Designing a nanobody against a Chloroflexota cupin

The target is a cupin from Chloroflexota: MPAEAVHTRHQPGTSRPTDDALETLIRAEGVEPHWWSNTGGDRYQLHQHSYHKVLYCAAGSVTFQLPGSGEQILLRPGDRLDLPPGIGHTAFVGRDGVRCVEGWVP

The starting nanobody, numbered sequentially along its chain, is: EVQLVESGGGLVQPGGSLRLSCTTSTSLSSFYAVGWYRQAPGKQRELVASIFRSGATNYADSMKGRFTISRDNARNTVFLEMNNLTTEDTAVYYCNAENPPVGLGTLQYWGQGTQVTVSS

The two are predicted to dock like this:
């Protein structure tokens, strides 16, 4: 059966969860965690991908902009963002950088 | 160098069907996902369908039930069967392959596109 459509969802979380806790949350989605970090001020051009991205911020901050809806979504430690398949987004890393973990749900 | 070659586009009447093919220069298993996007004149490129390494599939809501994505791993080919076409399906259809991210970036490869024209 085809899965139900995924919608963009920003879910605020607890401040500064442990890395192990975040990995557990990603694995509960049935996928493996993938960590990344960026230097403050980094900017990512508009793009999209064919999988549902589940993203948690572990440290620092990053802001996503969704041109289709006009939403701007700030992620701070503990916050979760779901990006549906095919949805365009840009990202701007906060001044002090960011560290995040994500999973790629088919 | 990874190359994606589309074929199967053309002119079709409303209600008709087409089958697009995308042949990759490397094994399909080397990609996390291979799929199709389309771009109509004056519109943004949009996801149509993807097939993941696992065999799972994903379809944009507007294509659900009309389009079927499939693959032949032995021939490094992904197919898009398009049924019940309407003039709103007129677009250039692009094959896309994604590898897992390295950091924030997503490594993607694109074909040159194949034109599908549904005339009424």

All structures and outcomes here come from computer prediction, and none from experiment.

1. With the binder replacements E98->W and L104->K, both in CDR3, the mutant is predicted to bind much more weakly than the starting design. E98 rests against target H49 and hydrogen-bonds to target S50, while L104 lies against target W36, N38 and Y44. The mutant cannot be placed reliably on the target. Tryptophan may disrupt the hydrogen bonds, and lysine may bring an unwelcome charge among aromatic rings, but the two effects cannot be separated.

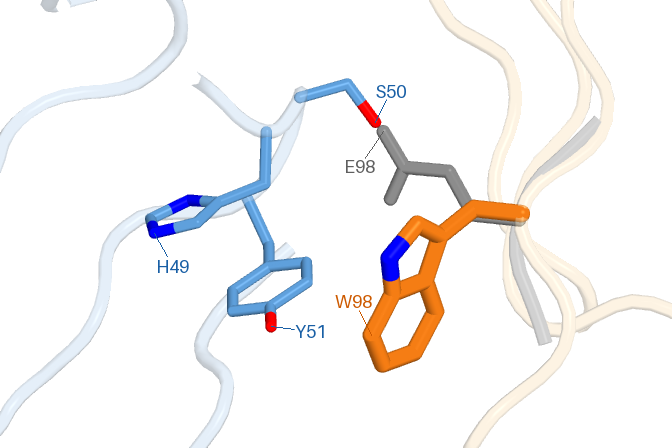
E98->W, laid onto the earlier design's pose near target H49, S50 and Y51, with the old side chain gray, the new one orange and target residues blue. Throughout, dashed lines are the polar contacts of just the one model drawn; the text goes by what most predictions agree on, which may be fewer bonds.

2. Together, E98->Y, P101->V and L104->F are expected to hurt binding badly. Besides the two sites just described, this CDR3 mutant alters P101, which sits against target W104. Again, no dependable binding position emerges. Both mutants so far exchange the binder's E98 for an aromatic residue, which hints that its carboxylate matters, although both also change position 104.

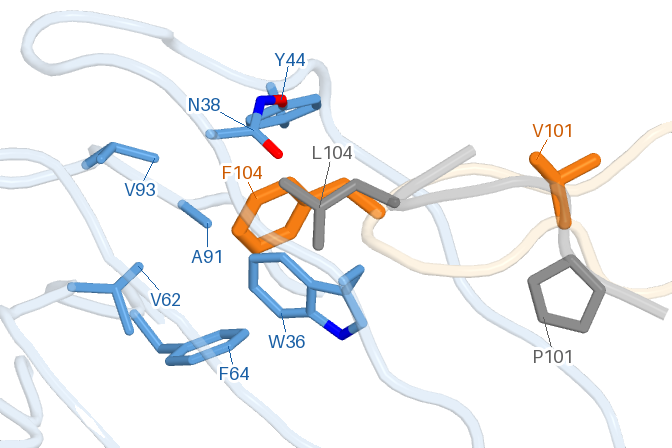
L104->F and P101->V, with target W36, N38, Y44 and F64.

3. F52->N, in CDR2, is predicted to impair binding. The phenylalanine touches target S50, Y51 and P106, and with asparagine the nanobody's placement becomes uncertain. This replacement comes alone, so the loss belongs to it. A small polar amide is probably a poor partner for the tyrosine and proline rings.

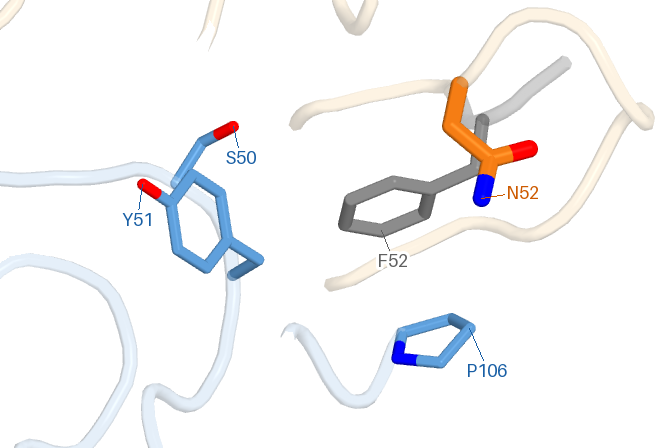
F52->N beside target S50, Y51 and P106.

4. L104->N leaves predicted binding about the same. Asparagine keeps the contacts with target W36 and Y44 and trades N38 for F64. Its side chain hydrogen-bonds to target K53, and its backbone to target Y44, H47 and K53. Elsewhere, binder P101 gains target Y51, but binder Y32 and S50 lose hydrogen bonds and binder L47 loses target S50. Gains and losses seem to cancel, and the starting design remains the running best.

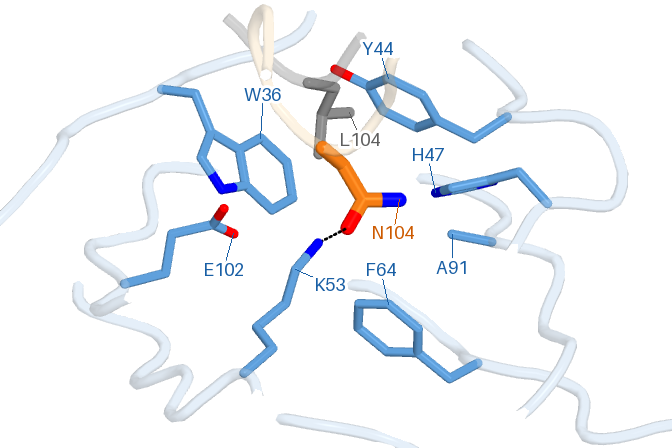
L104->N among target W36, Y44, H47, K53 and F64.

5. The mutant carrying F52->L and G103->W is predicted to bind far more weakly. Leucine removes the aromatic ring beside target Y51 and P106, while tryptophan replaces a CDR3 glycine that only grazes target W36. The modelled complex is too uncertain to show new contacts. Glycine allows backbone shapes that other residues resist, so the loop may be strained, though the leucine could also contribute.

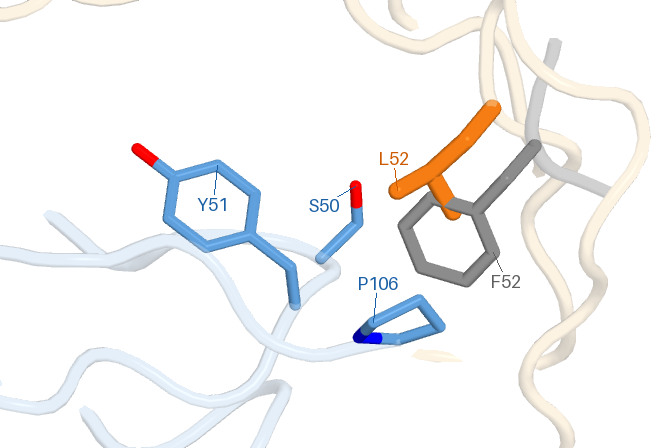
F52->L near target S50, Y51 and P106.

6. On its own, Y32->D in CDR1 is expected to hurt severely. The tyrosine lies against target Y51 and W104 and hydrogen-bonds to the backbone of that tryptophan. With aspartate, no trustworthy binding arrangement is found. A short, charged side chain probably can neither cover these rings nor reach the same backbone.

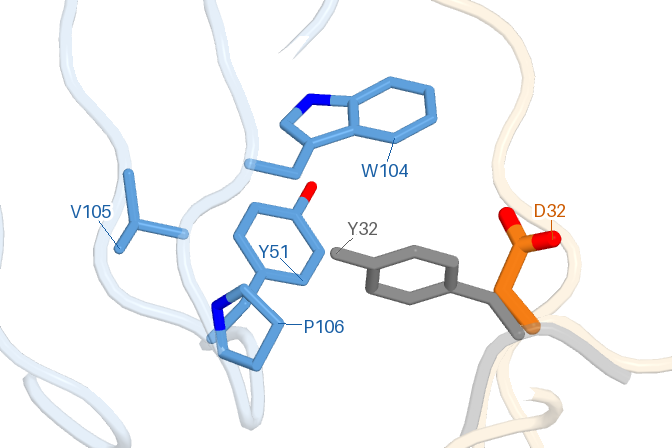
Y32->D facing target Y51 and W104.

7. Combining Y32->V with G103->L is predicted to impair binding, again leaving the placement unresolved. Valine is nonpolar, but it lacks the reach and hydroxyl that tyrosine offers target Y51 and W104. Leucine adds bulk where glycine only brushes target W36. Either could be responsible, although the loss agrees with the previous mutant in suggesting that binder Y32 is worth keeping.

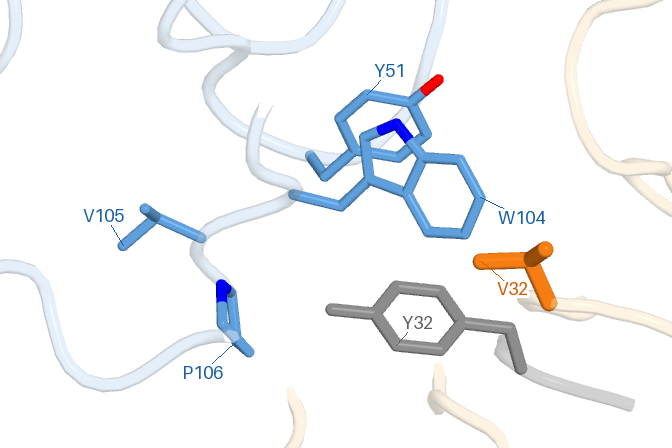
Y32->V with target Y51, W104, V105 and P106.

8. S50->G, in the binder's CDR2, makes little difference to predicted binding. The serine hydrogen-bonds to the target's own S50, whereas glycine has no lasting contact. Meanwhile, binder E98 gains target Y51, and binder L104 reaches target F64 and A91. The hydrogen bond appears dispensable, or these gains offset it. The starting design is still the running best.

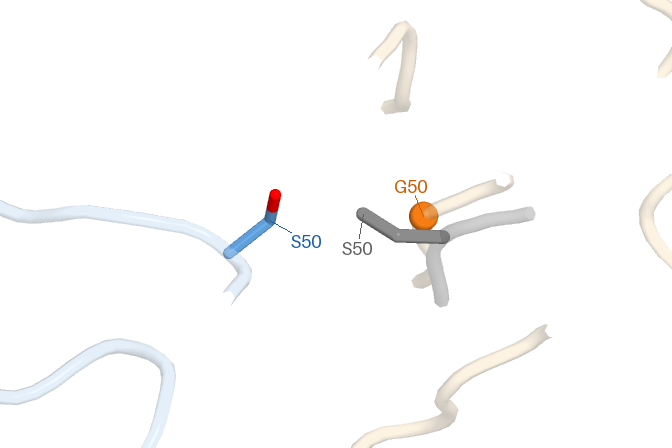
Binder S50->G opposite target S50.

9. With V102->P in CDR3, the nanobody is predicted to bind more tightly. Valine has no persistent contact with the target, but proline nestles against target H34, W36 and W104. The backbone of binder G103 now hydrogen-bonds to target K53, and binder L104 extends to target F64 and A91. Proline's ring suits aromatic faces, and its restricted backbone may hold the loop in a shape that helps its neighbors. This mutant becomes the running best.

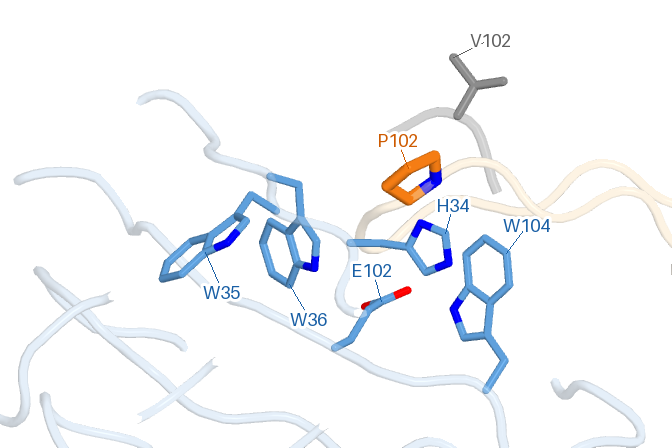
V102->P, with the old binder laid onto the new pose, beside target H34, W36 and W104.

10. The CDR3 pair L104->F and T106->V is expected to hurt binding relative to the new running best. Phenylalanine keeps leucine's contacts with target W36, Y44, F64 and A91 and adds H47 and V62, but the backbone hydrogen bond to H47 disappears. Valine touches target H47 just as threonine does. The larger ring may displace the loop, or the threonine hydroxyl may be missed. Touching more residues does not guarantee a better fit.

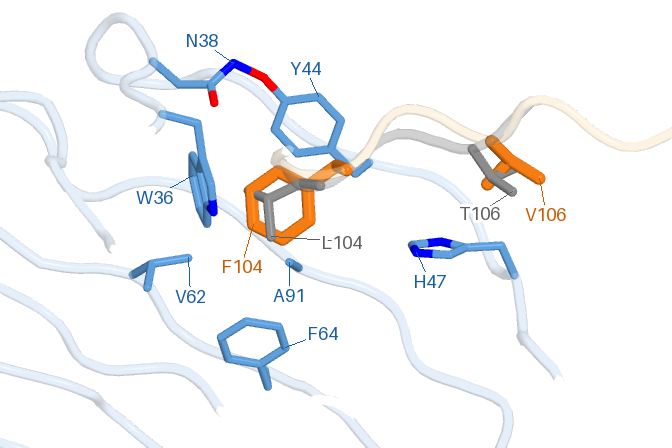
L104->F and T106->V, with target W36, Y44, H47, V62 and F64.

11. P100->N, G103->F and G105->E together are predicted to impair binding greatly. In the running best, P100 rests on target Y51 and W104, the G103 backbone bonds to target K53, and G105 skims target Y44 and H47. The mutant has no credible position on the target. Removing a proline and two glycines at once plausibly reshapes CDR3, though no single replacement can be blamed.

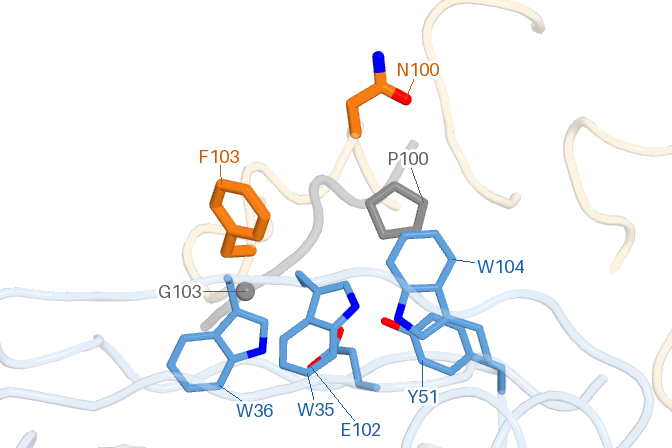
G103->F and P100->N, with target W36, Y51, E102 and W104.

12. A mutant with N58->Y, P101->V and L107->Y is predicted to bind more tightly. In CDR2, tyrosine keeps asparagine's contact with target P85 but gives up its hydrogen bond to the target S50 backbone. In CDR3, position 101 still only brushes target E102 and W104, and position 107 still makes no stable contact. The backbone of binder R45 gains a hydrogen bond to target Q48, while binder Y32 loses its packing against target W104. An aromatic ring may suit P85, but the contacts do not clearly explain the gain. All three replacements pass into the running best.

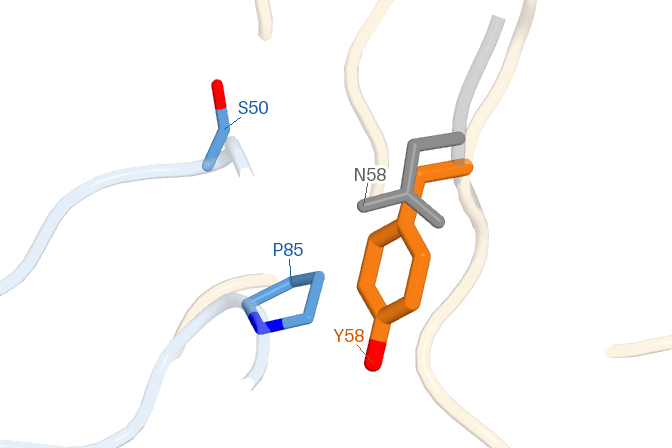
N58->Y near target S50 and P85.

13. F52->L with L104->V is expected to hurt binding. Leucine at 52 holds on to target P106 but loses target S50 and Y51. Valine at 104 retains all of leucine's partners and also touches target H47, while the hydrogen bond from binder S50 shifts to the backbone of target S50. Losing Y51 is a plausible cost, although the shorter valine may also fill its pocket less well.

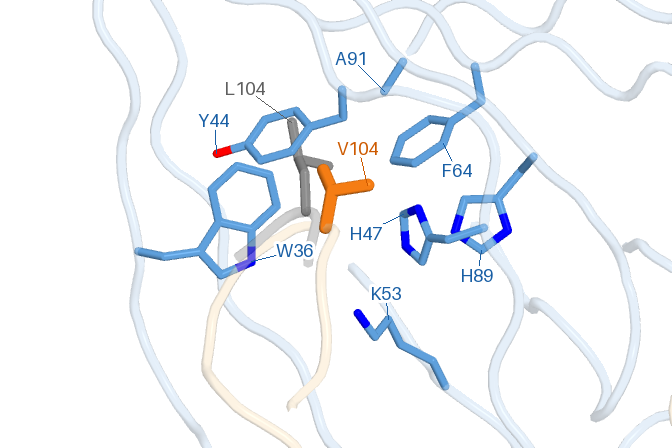
L104->V among target W36, Y44, H47, F64 and A91.

14. Predicted binding is much weaker with A33->L, F52->L and V101->L, and the model cannot settle on a complex. A33, in CDR1, lightly touches target S50, and V101 lightly touches target E102 and W104. The previous mutant keeps its placement despite F52->L, so suspicion falls on the added bulk at 33 or 101. Slight contact need not mean there is room to spare.

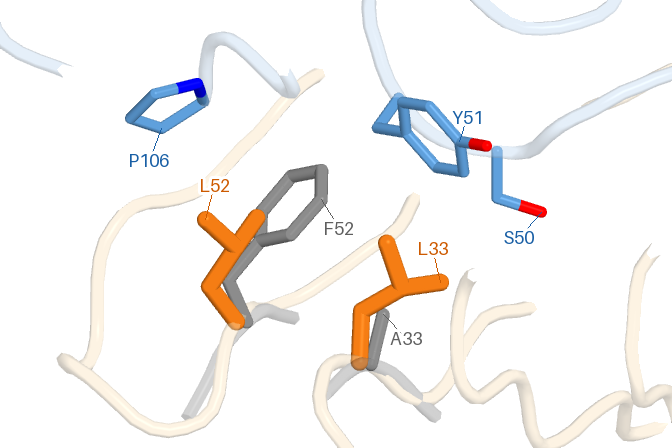
F52->L and A33->L near target S50, Y51 and P106.

15. V34->F and F52->V together are predicted to improve binding. In CDR1, position 34 goes from no regular contact to a glancing one with target S50. Valine at 52 lets go of that serine but keeps target Y51 and P106. Binder A33 now presses against target S50 and Y51, and binder Y32 regains target W104. The hydrogen bonds from binder R45 to target Q48 and between the two S50 side chains are lost, as is binder L47's contact with target S50. A compact valine may let CDR1 approach more closely, or F34 may reposition it. Both replacements join the running best.

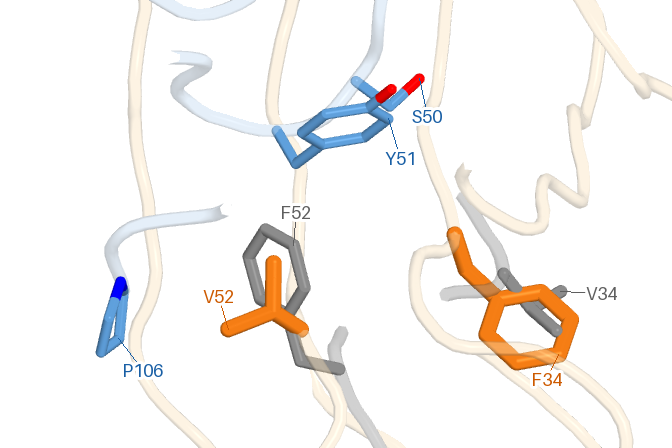
F52->V and V34->F, with target S50, Y51 and P106.

16. With A56->Y and L104->N, the nanobody is predicted to bind more weakly. Tyrosine in CDR2 touches target P106, as alanine does. Asparagine keeps target W36 and Y44 and the backbone bond to H47, and it adds a hydrogen bond to target N38, but loses F64 and A91. Binder A33 also loses target Y51. L104->N is neutral in the starting design, where leucine does not reach F64 and A91, so it may cost more now. The tyrosine could equally be responsible.

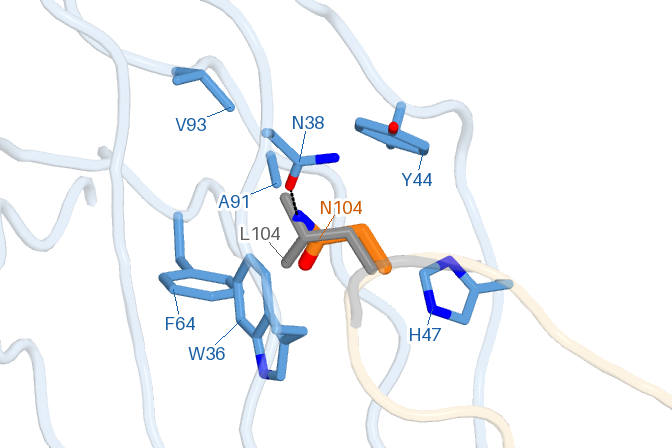
L104->N with target W36, N38, Y44, F64 and A91.

17. The binder replacements S50->Q and V52->Y are expected to hurt binding heavily. The serine touches target S50 and bonds to its backbone, while the valine meets target Y51 and P106. With both enlarged, the placement is no longer reliable. Crowding is a reasonable guess, but the similarly sized phenylalanine is tolerated at 52 in earlier designs, so the glutamine or the combination may matter more.

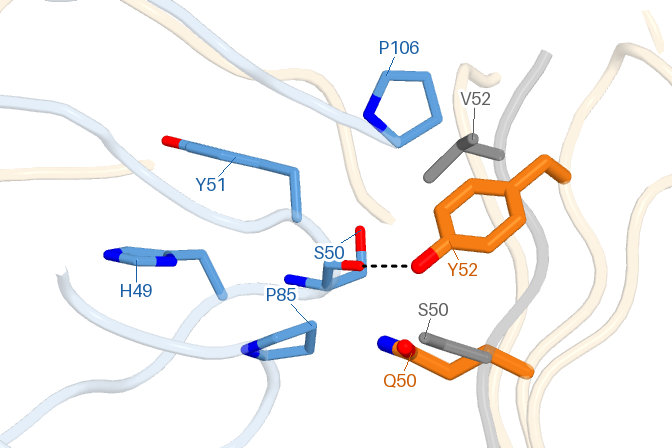
V52->Y and S50->Q, with target H49, S50, Y51 and P106.

The best design overall is mutant 15, which carries V34->F, F52->V, N58->Y, P101->V, V102->P and L107->Y. It is confidently placed and predicted to bind much more tightly than the starting nanobody.

Its sequence is: EVQLVESGGGLVQPGGSLRLSCTTSTSLSSFYAFGWYRQAPGKQRELVASIVRSGATYYADSMKGRFTISRDNARNTVFLEMNNLTTEDTAVYYCNAENPVPGLGTYQYWGQGTQVTVSS

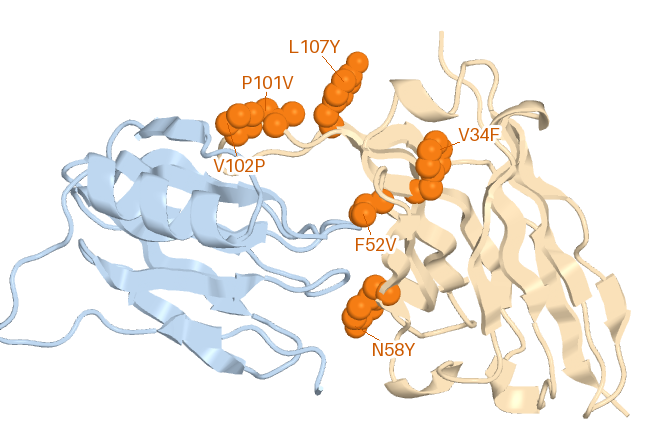
The final complex, with the target pale blue, the binder pale orange and the side chains that differ from the start as orange spheres.

The predictions favor a binder that meets this target's exposed rings with well-fitted rings and nonpolar side chains. In CDR3, they favor proline at 102 against target H34, W36 and W104, the only gain traced to a single replacement. Binder P100 covers target Y51 and W104, and the G103 backbone bonds to target K53 and E102. Leucine at 104 suits the pocket of target W36, Y44, F64 and A91, where no alternative tried brings a predicted improvement.

Around target Y51, the predictions favor tyrosine at binder position 32, alanine at 33 and a nonpolar residue at 52, with valine accompanied by F34 in the best design. Binder L47 and Y58 lie against target P85. The target's Q48, H49 and S50 call for polar partners, supplied by binder E98 together with Y37, S50, N96 and Q108.

The predictions argue against aspartate at binder position 32 and asparagine at 52. They also disfavor aromatic residues at 98, bulk at 103 and enlargement at 33 or 50, although those changes appear only alongside other replacements.